Nanobody design against a Clostridia ACT domain-containing protein

A glutamine projects from a helix of this ACT domain-containing protein from Clostridia, placing a polar amide beside a patch of valine, isoleucine and leucine. Nearby loops add glutamates and a stretch of accessible backbone. All structures and binding outcomes here are computed predictions, not measurements.

The target sequence: MDINLYANLNQGIDSFLRVATTLRRKEITIKSISMITDNYKNTGMRLTIDEEETSVQEVINYMNKLYDVRDIEAQ

The starting nanobody: EVQLVESGGGLVQPGGSLTLSCAASGFTVSDWPMAWYRQAPGKKRELVAYIITDGVILYMKSVKGRFTISRDNAKNSVYLQMNSLRAEDTAVYYCAARDLDAKKTYWGQGTLVTVSS

The two are predicted to dock like this:
Amino acid sequence: MDINLYANLNQGIDSFLRVATTLRRKEITIKSISMITDNYKNTGMRLTIDEEETSVQEVINYMNKLYDVRDIEAQ
Amino acid sequence: EVQLVESGGGLVQPGGSLTLSCAASGFTVSDWPMAWYRQAPGKKRELVAYIITDGVILYMKSVKGRFTISRDNAKNSVYLQMNSLRAEDTAVYYCAARDLDAKKTYWGQGTLVTVSS
Repeated sequence: MDINLYANLNQGIDSFLRVATTLRRKEITIKSISMITDNYKNTGMRLTIDEEETSVQEVINYMNKLYDVRDIEAQ
Repeated sequence: EVQLVESGGGLVQPGGSLTLSCAASGFTVSDWPMAWYRQAPGKKRELVAYIITDGVILYMKSVKGRFTISRDNAKNSVYLQMNSLRAEDTAVYYCAARDLDAKKTYWGQGTLVTVSS
């Protein structure tokens, strides 16, 4: 089953790259990852994972430890 | 043998509340991430709430602020408190547990929640 996660990013593209690099270093399999900056310059990221291939526990754990990331939610 | 048994589903009016319970056996609920999923007729199963082993919680956007997942280690159980229920919350609710070492998800049989005026 695919799980869609969204989070707010504190430092724009630098935060996005840090999250992506962290997940890659931890060998987390990702179906898609995207960054969106809105008209108010708020930056978020959307991540799609297959929970049969990727541990939701590990993704939440790694993302929650980064100061770059706020308000992780499922969509 | 790992088993998850849900209970607490039923018929409730919009704005009402229900508490779902998931009694676990064969493992300790604090050792595995636990979750509630739901599936409405003709829809895909979706994640409602997820609690990881150190207690960090993830909610689905549409239930955030209305639903609360909790864990009772003494009773080896997980709960979903559902408040301010809406017709769109009508679904079969499933308890799930993820064995991180085996990379296997265990599912309960589900409990039906119907929100109808």

Residues are numbered sequentially along each chain, not by an antibody scheme. The glutamine is target Q57. In the starting model, binder T53 hydrogen-bonds to it while binder P33, I52 and L100 pack around it. Binder L58, in CDR2, covers the patch around target I60 and I72, binder Y59 and K61 pair their backbones with target A74, and binder R98, in CDR3, forms a salt bridge with target E52. This nanobody is the first working design, meaning the best so far, and every mutation is made in the binder.

The binder bearing I52Y, Y59N and R98T is predicted to stick to the target far worse than the working design. It has no reliable pose, so its new contacts are unknown. Tyrosine may be too large where I52 meets target Q57, I60 and N61, and threonine cannot replace the salt bridge to target E52. Position 59 bonds to target A74 through its backbone, but no mutation can be singled out or cleared.

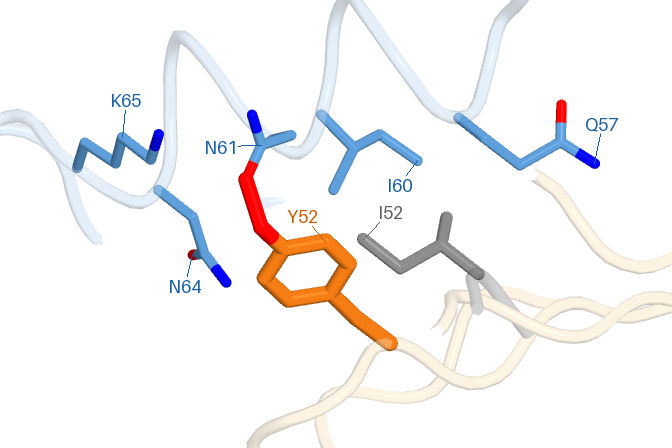
I52Y near target Q57, I60 and N61, with the old side chain gray, the new one orange and target residues blue. Each close-up shows one of several predicted models, with close polar atoms joined by dashes; the text goes by what most predictions agree on, which may be fewer bonds.

With Y50M, D54A and L58Y included, the binder is expected to underperform the working design. Beforehand, binder Y50 rests on target V56, D54 grazes target N61, and L58 covers the hydrophobic patch. The variant cannot be placed with confidence. Losing a ring at 50 or adding one at 58 could each disturb the fit of CDR2.

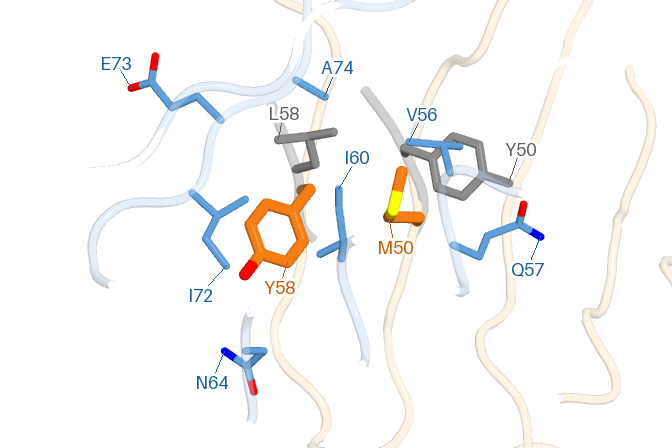
L58Y and Y50M with target V56, Q57, I60 and I72.

The binder with P33T and L58S falls far below the working design in predicted binding, and its position on the target is uncertain. Serine is probably too small and polar to replace leucine against target L5, I60 and I72. The CDR1 proline that lies against target Q57 goes at the same time and may share the blame.

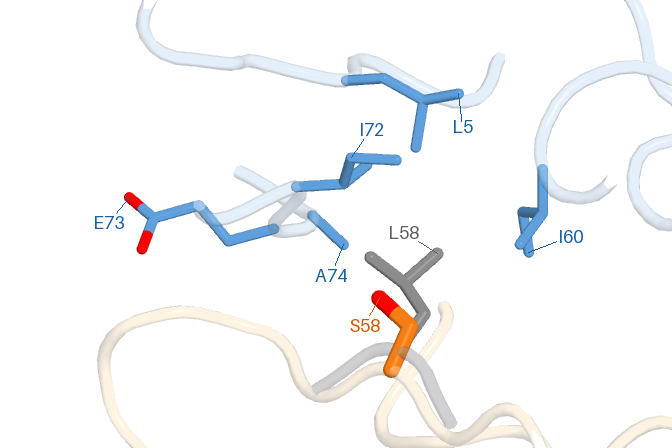
L58S laid onto the working design's pose, with target L5, I60 and I72.

P33Q and T53R together are predicted to render the binder far less potent at binding than the working design. Both original residues touch target Q57, the proline by packing and the threonine by hydrogen bonding. No dependable pose emerges, but long, flexible side chains plausibly fit poorly where compact ones cradle the glutamine.

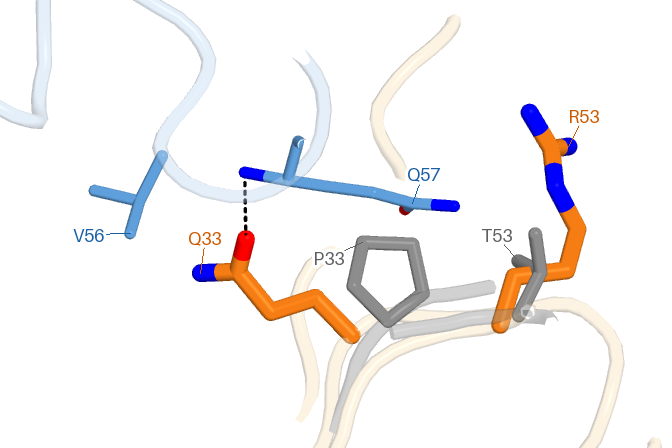
P33Q and T53R beside target V56 and Q57.

Grafting V56T and L58H onto the working design greatly loosens its modelled grip. Binder V56 originally lies against target I60 and N64, alongside binder L58, so both mutations bring polar atoms toward the same isoleucine. Histidine may suit that greasy surface poorly, though the modelled complex is too uncertain to show it.

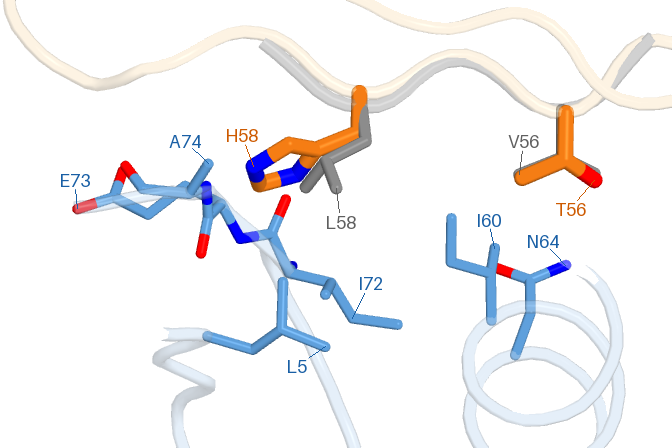
L58H and V56T laid onto the working design's pose, with target I60, N64 and I72.

The predicted effect of V56T with L58I is much stronger binding, and this variant becomes the working design. Binder T56 only brushes target I60 and N64, while I58 keeps target I60 and I72 and gives up L5, E73 and A74. The framework gains packing, with binder Y37 on target I3, L47 on target A74 and W107 on target M1. The previous variant also carries V56T, so isoleucine is clearly preferred to histidine at 58. Its shape may let the framework settle closer, though the gain over the start cannot be divided between the two mutations.

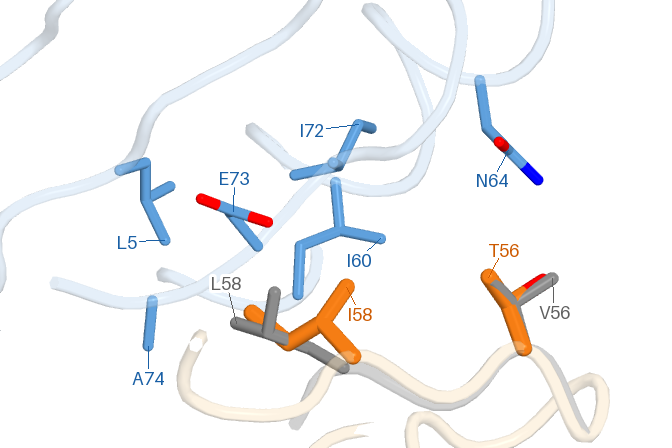
L58I and V56T with target I60, N64, I72 and A74.

The binder bearing T53H is predicted to hold the target far less well than the new working design. Histidine still packs against target Q57 and keeps the backbone hydrogen bond, but the bond from the threonine side chain disappears. As this is the only mutation, it suggests that a small, well-placed hydroxyl matters greatly here.

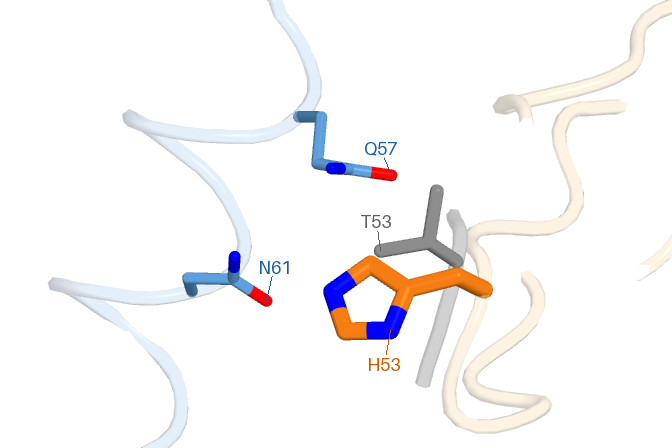
T53H beside target Q57 and N61.

As long as I52L is included, the binder is expected to trail the working design. Leucine keeps target Q57 and I60 but loses N61, and binder L100 comes away from target Q57. New contacts from binder I58 to target E73 and from R98 to the backbone of target E52 do not compensate. Position 52 may prefer a side chain that branches close to the backbone.

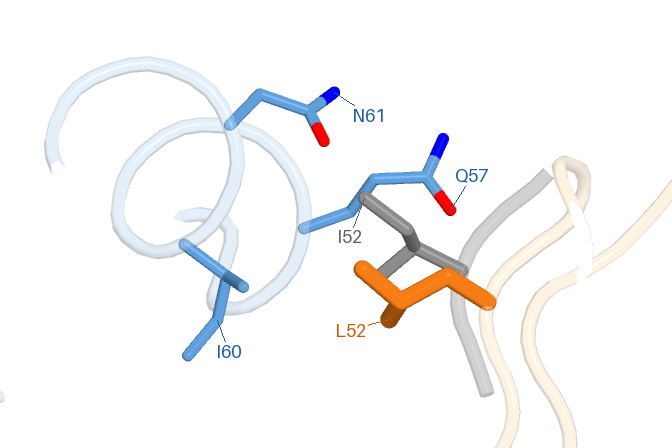
I52L with target Q57, I60 and N61.

The binder with T53Y underperforms the working design by a wide margin in the prediction, which yields no trustworthy pose. Tyrosine has a hydroxyl, but carries it at the far end of a ring, probably too distant to reproduce threonine's hydrogen bond to target Q57.

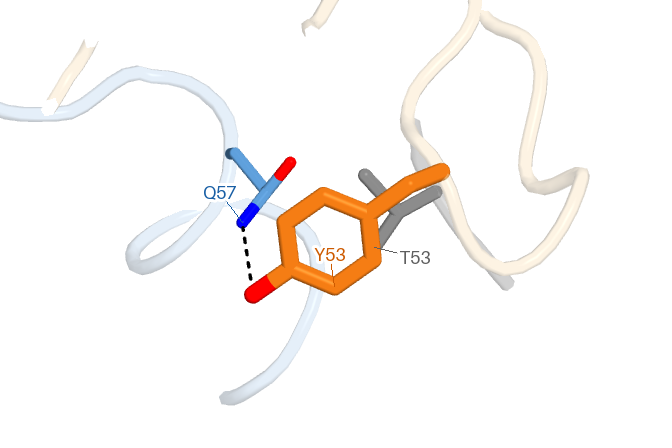
T53Y beside target Q57.

I52T, I58L and D101E are predicted to make the binder more potent at binding, and all three pass into the working design. T52 packs against target Q57 alone, and binder Y50 now reaches target Q57 and I60 and hydrogen-bonds to the Q57 backbone. The smaller residue at 52 may make room for that ring. The restored L58 regains target E73 and A74, while E101 makes no lasting contact. Binder Y37 loses its bond to target E51, and L100 its packing on target Q57. This variant alone does not show which mutation helps.

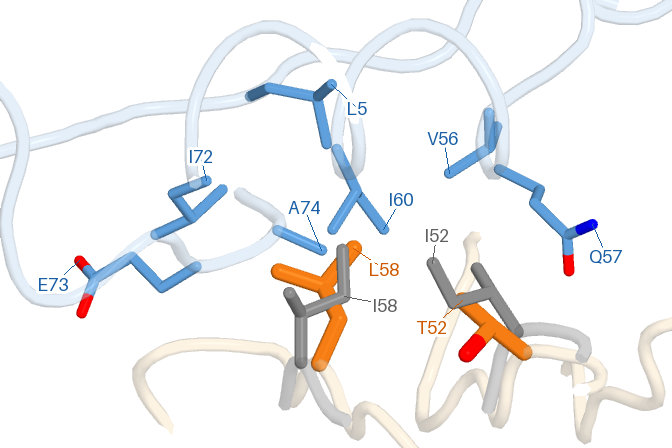
I58L and I52T with target Q57, I60, I72 and A74.

Adding T56R, L58F and R98K to the working design sharply weakens its computed grip. R56 packs against target N64, and F58 picks up target L5 and V56 while leaving I72 and E73. The working design's R98 now pairs with target E51, and lysine keeps that salt bridge but loses the hydrogen bond to its backbone. Binder Y37 also leaves target I3, and Y50 leaves target I60, so the added bulk may push neighbouring residues out of place.

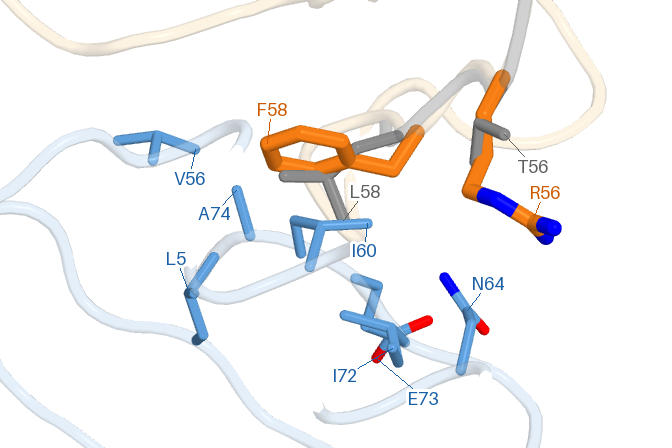
L58F and T56R with target L5, V56, I60, N64 and I72.

The expected effect of T52Y, R98N and L100S is much weaker binding, with no well-defined pose. Tyrosine at 52 again appears in a poor variant, consistent with crowding near target Q57. However, asparagine also removes the charge that pairs with target E51, and serine replaces a leucine that skims target S55 and Q57, so the cause stays open.

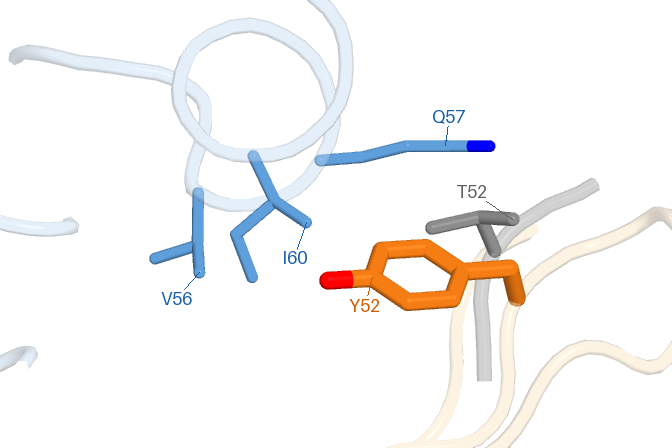
T52Y with target V56, Q57 and I60.

The binder bearing L58A and A102K sticks far worse than the working design in the model. Alanine retains target I72 but cannot reach I60, E73 or A74. Binder T52 and T56 move against target I60, and R98 loses its salt bridge to target E51. Position 102 has no stable contact before or after, so an underfilled hydrophobic patch is the likelier explanation.

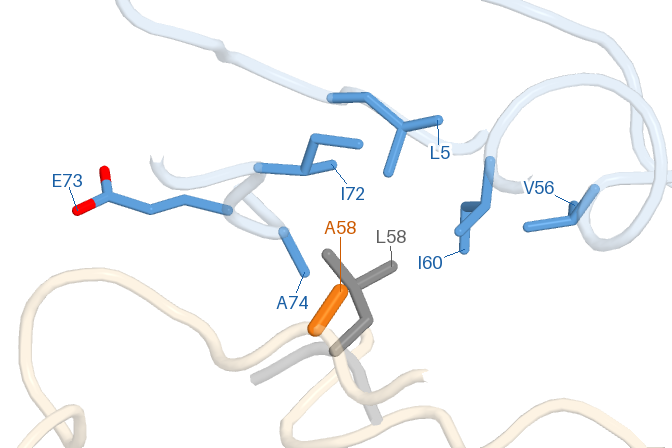
L58A with target I60, I72, E73 and A74.

With T52L in place, the binder is predicted to fall far short of the working design. Leucine adds contact with target I60, but binder Y50 loses its packing on target Q57 and I60 and its hydrogen bond to the Q57 backbone. Binder Y37 and L100 recover their earlier contacts without rescuing the result. This supports the idea that threonine is useful for the room it leaves Y50.

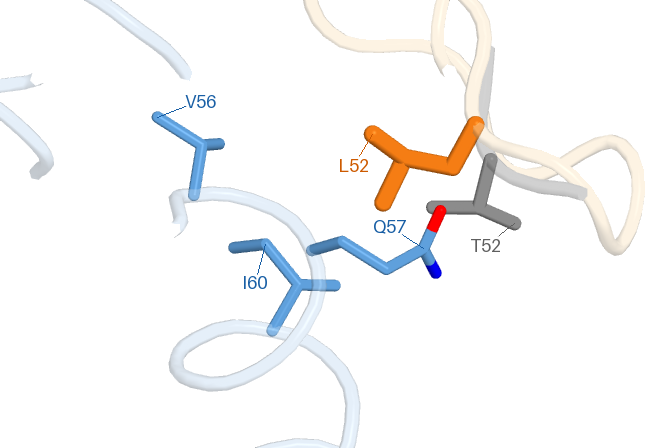
T52L with target V56, Q57 and I60.

The binder with Y59H underperforms the working design in predicted binding. The backbone hydrogen bond to target A74 survives, so the local contact does not explain the drop. Farther away, target E51 loses its salt bridge with binder R98 and its hydrogen bond with T105 while gaining one with Y37, which may reflect a shift in how the nanobody sits.

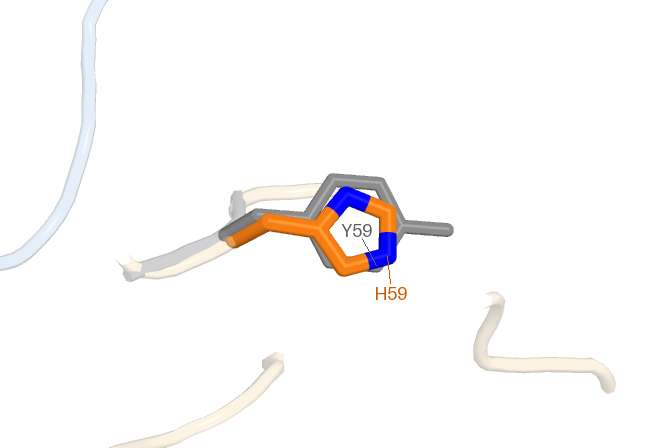
Y59H, with no target residue close enough to be drawn.

T105H is predicted to leave the binder about as potent at binding as the working design, and it is not carried forward. Histidine still packs against target E51 but hydrogen-bonds to E52 instead. Among other shifts, binder R98 loses its salt bridge and Y37 gains a bond to target E51. This acidic loop seems able to trade one polar partner for another.

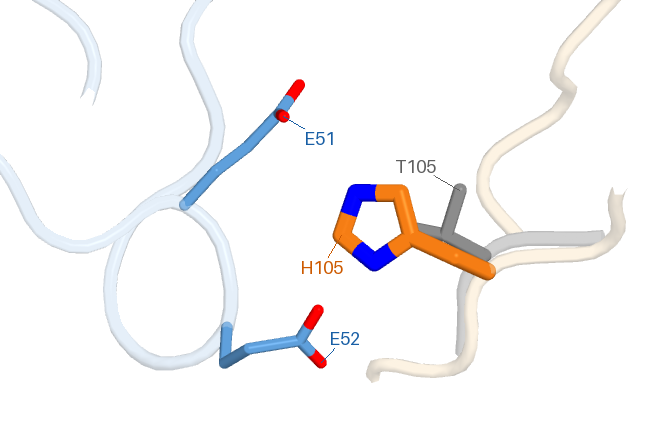
T105H beside target E51 and E52.

Grafting P33Q and T105P onto the working design loosens its predicted grip severely. Q33 still lies against target Q57, but binder Y50 loses its bond to that residue's backbone. P105 has no hydroxyl to offer target E51 and drops out of the interface, while binder Y37 leaves target I3 and R45 leaves target M1. Removing one proline and adding another could reshape either loop.

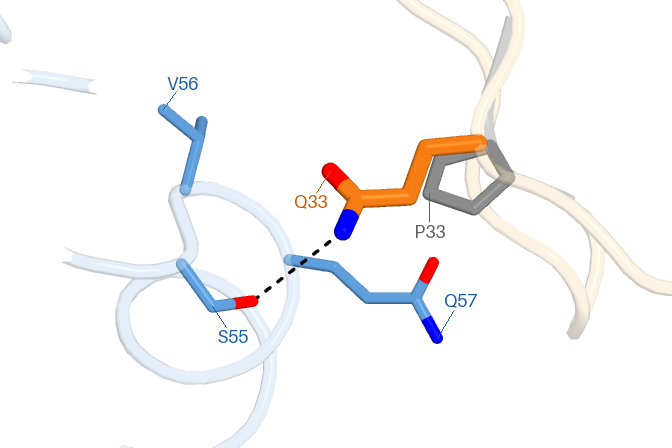
P33Q with target S55, V56 and Q57.

The computed effect of Y50M with T53V is that binding gets far weaker. Methionine keeps only target V56, giving up the tyrosine's contacts with Q57 and I60. Valine resembles threonine in shape and retains the packing and backbone bond to target Q57, but its side chain cannot hydrogen-bond. Each mutation thus takes a hydroxyl away from the glutamine, a plausible cause, although binder R98 and T105 also lose bonds to target E51.

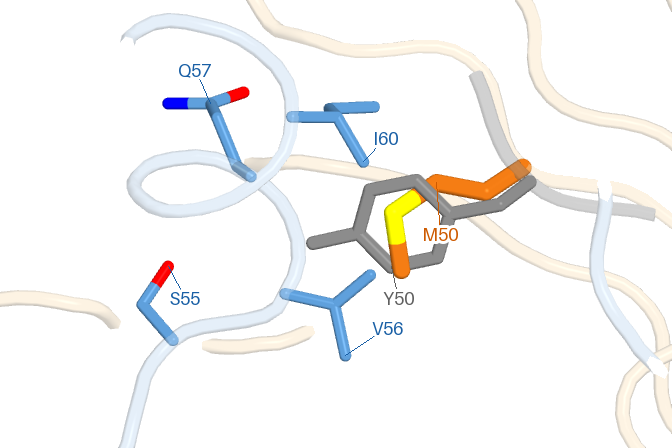
Y50M with target V56, Q57 and I60.

The binder bearing L58I alone is predicted to stick better than the working design, and replaces it. Isoleucine holds target I60 and I72 and releases E73 and A74, while binder T52 gains packing on target I60. Fit against these isoleucines appears to matter more than breadth of reach. The result also suggests that the earlier gain from I52T, I58L and D101E comes despite the leucine.

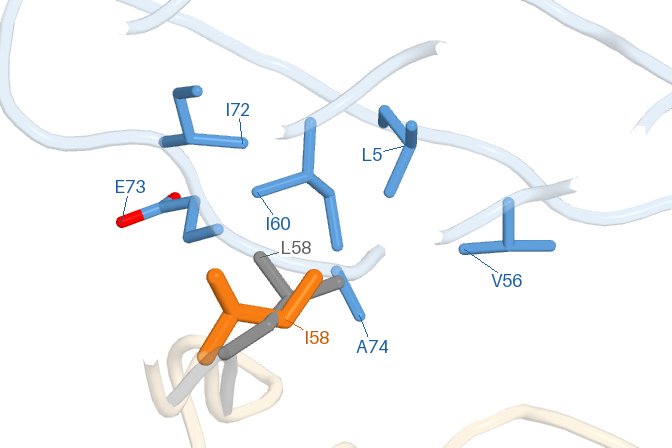
L58I with target I60, I72, E73 and A74.

The best design overall carries I52T, V56T, L58I and D101E. It is predicted to bind far better than the start, and its interface is modelled with confidence.

Its sequence: EVQLVESGGGLVQPGGSLTLSCAASGFTVSDWPMAWYRQAPGKKRELVAYITTDGTIIYMKSVKGRFTISRDNAKNSVYLQMNSLRAEDTAVYYCAARDLEAKKTYWGQGTLVTVSS

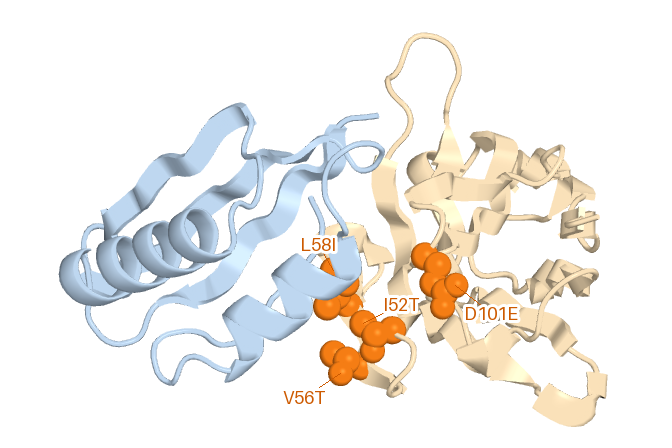
The final complex, with the target pale blue, the binder pale orange and the side chains that differ from the start as orange spheres.

The predictions favor a binder that surrounds target Q57 with compact residues and well-placed hydroxyls. Binder T53 hydrogen-bonds to the glutamine, Y50 bonds to its backbone while covering target V56 and I60, and P33 and T52 pack alongside. Against target I60 and I72, they favor a medium-sized aliphatic residue at binder position 58, with isoleucine ahead of leucine. Binder T56 and E101 are never tested alone, so their value is unsettled.

Around this core, binder Y59 and K61 pair their backbones with target A74, and framework residues Y37, R45, L47 and W107 cover target M1 and I3. Binder R98 and T105 give target E51 a positive charge and a hydrogen-bond donor. Histidine is tolerated at 105, but tyrosine is preferred to it at 59.

The clearest things to avoid, on these predictions, are leucine at binder position 52 and histidine or tyrosine at 53. Evidence from combined mutations also argues against tyrosine at 52, arginine or valine at 53, small, polar or aromatic residues at 58, and replacing P33, Y50 or R98.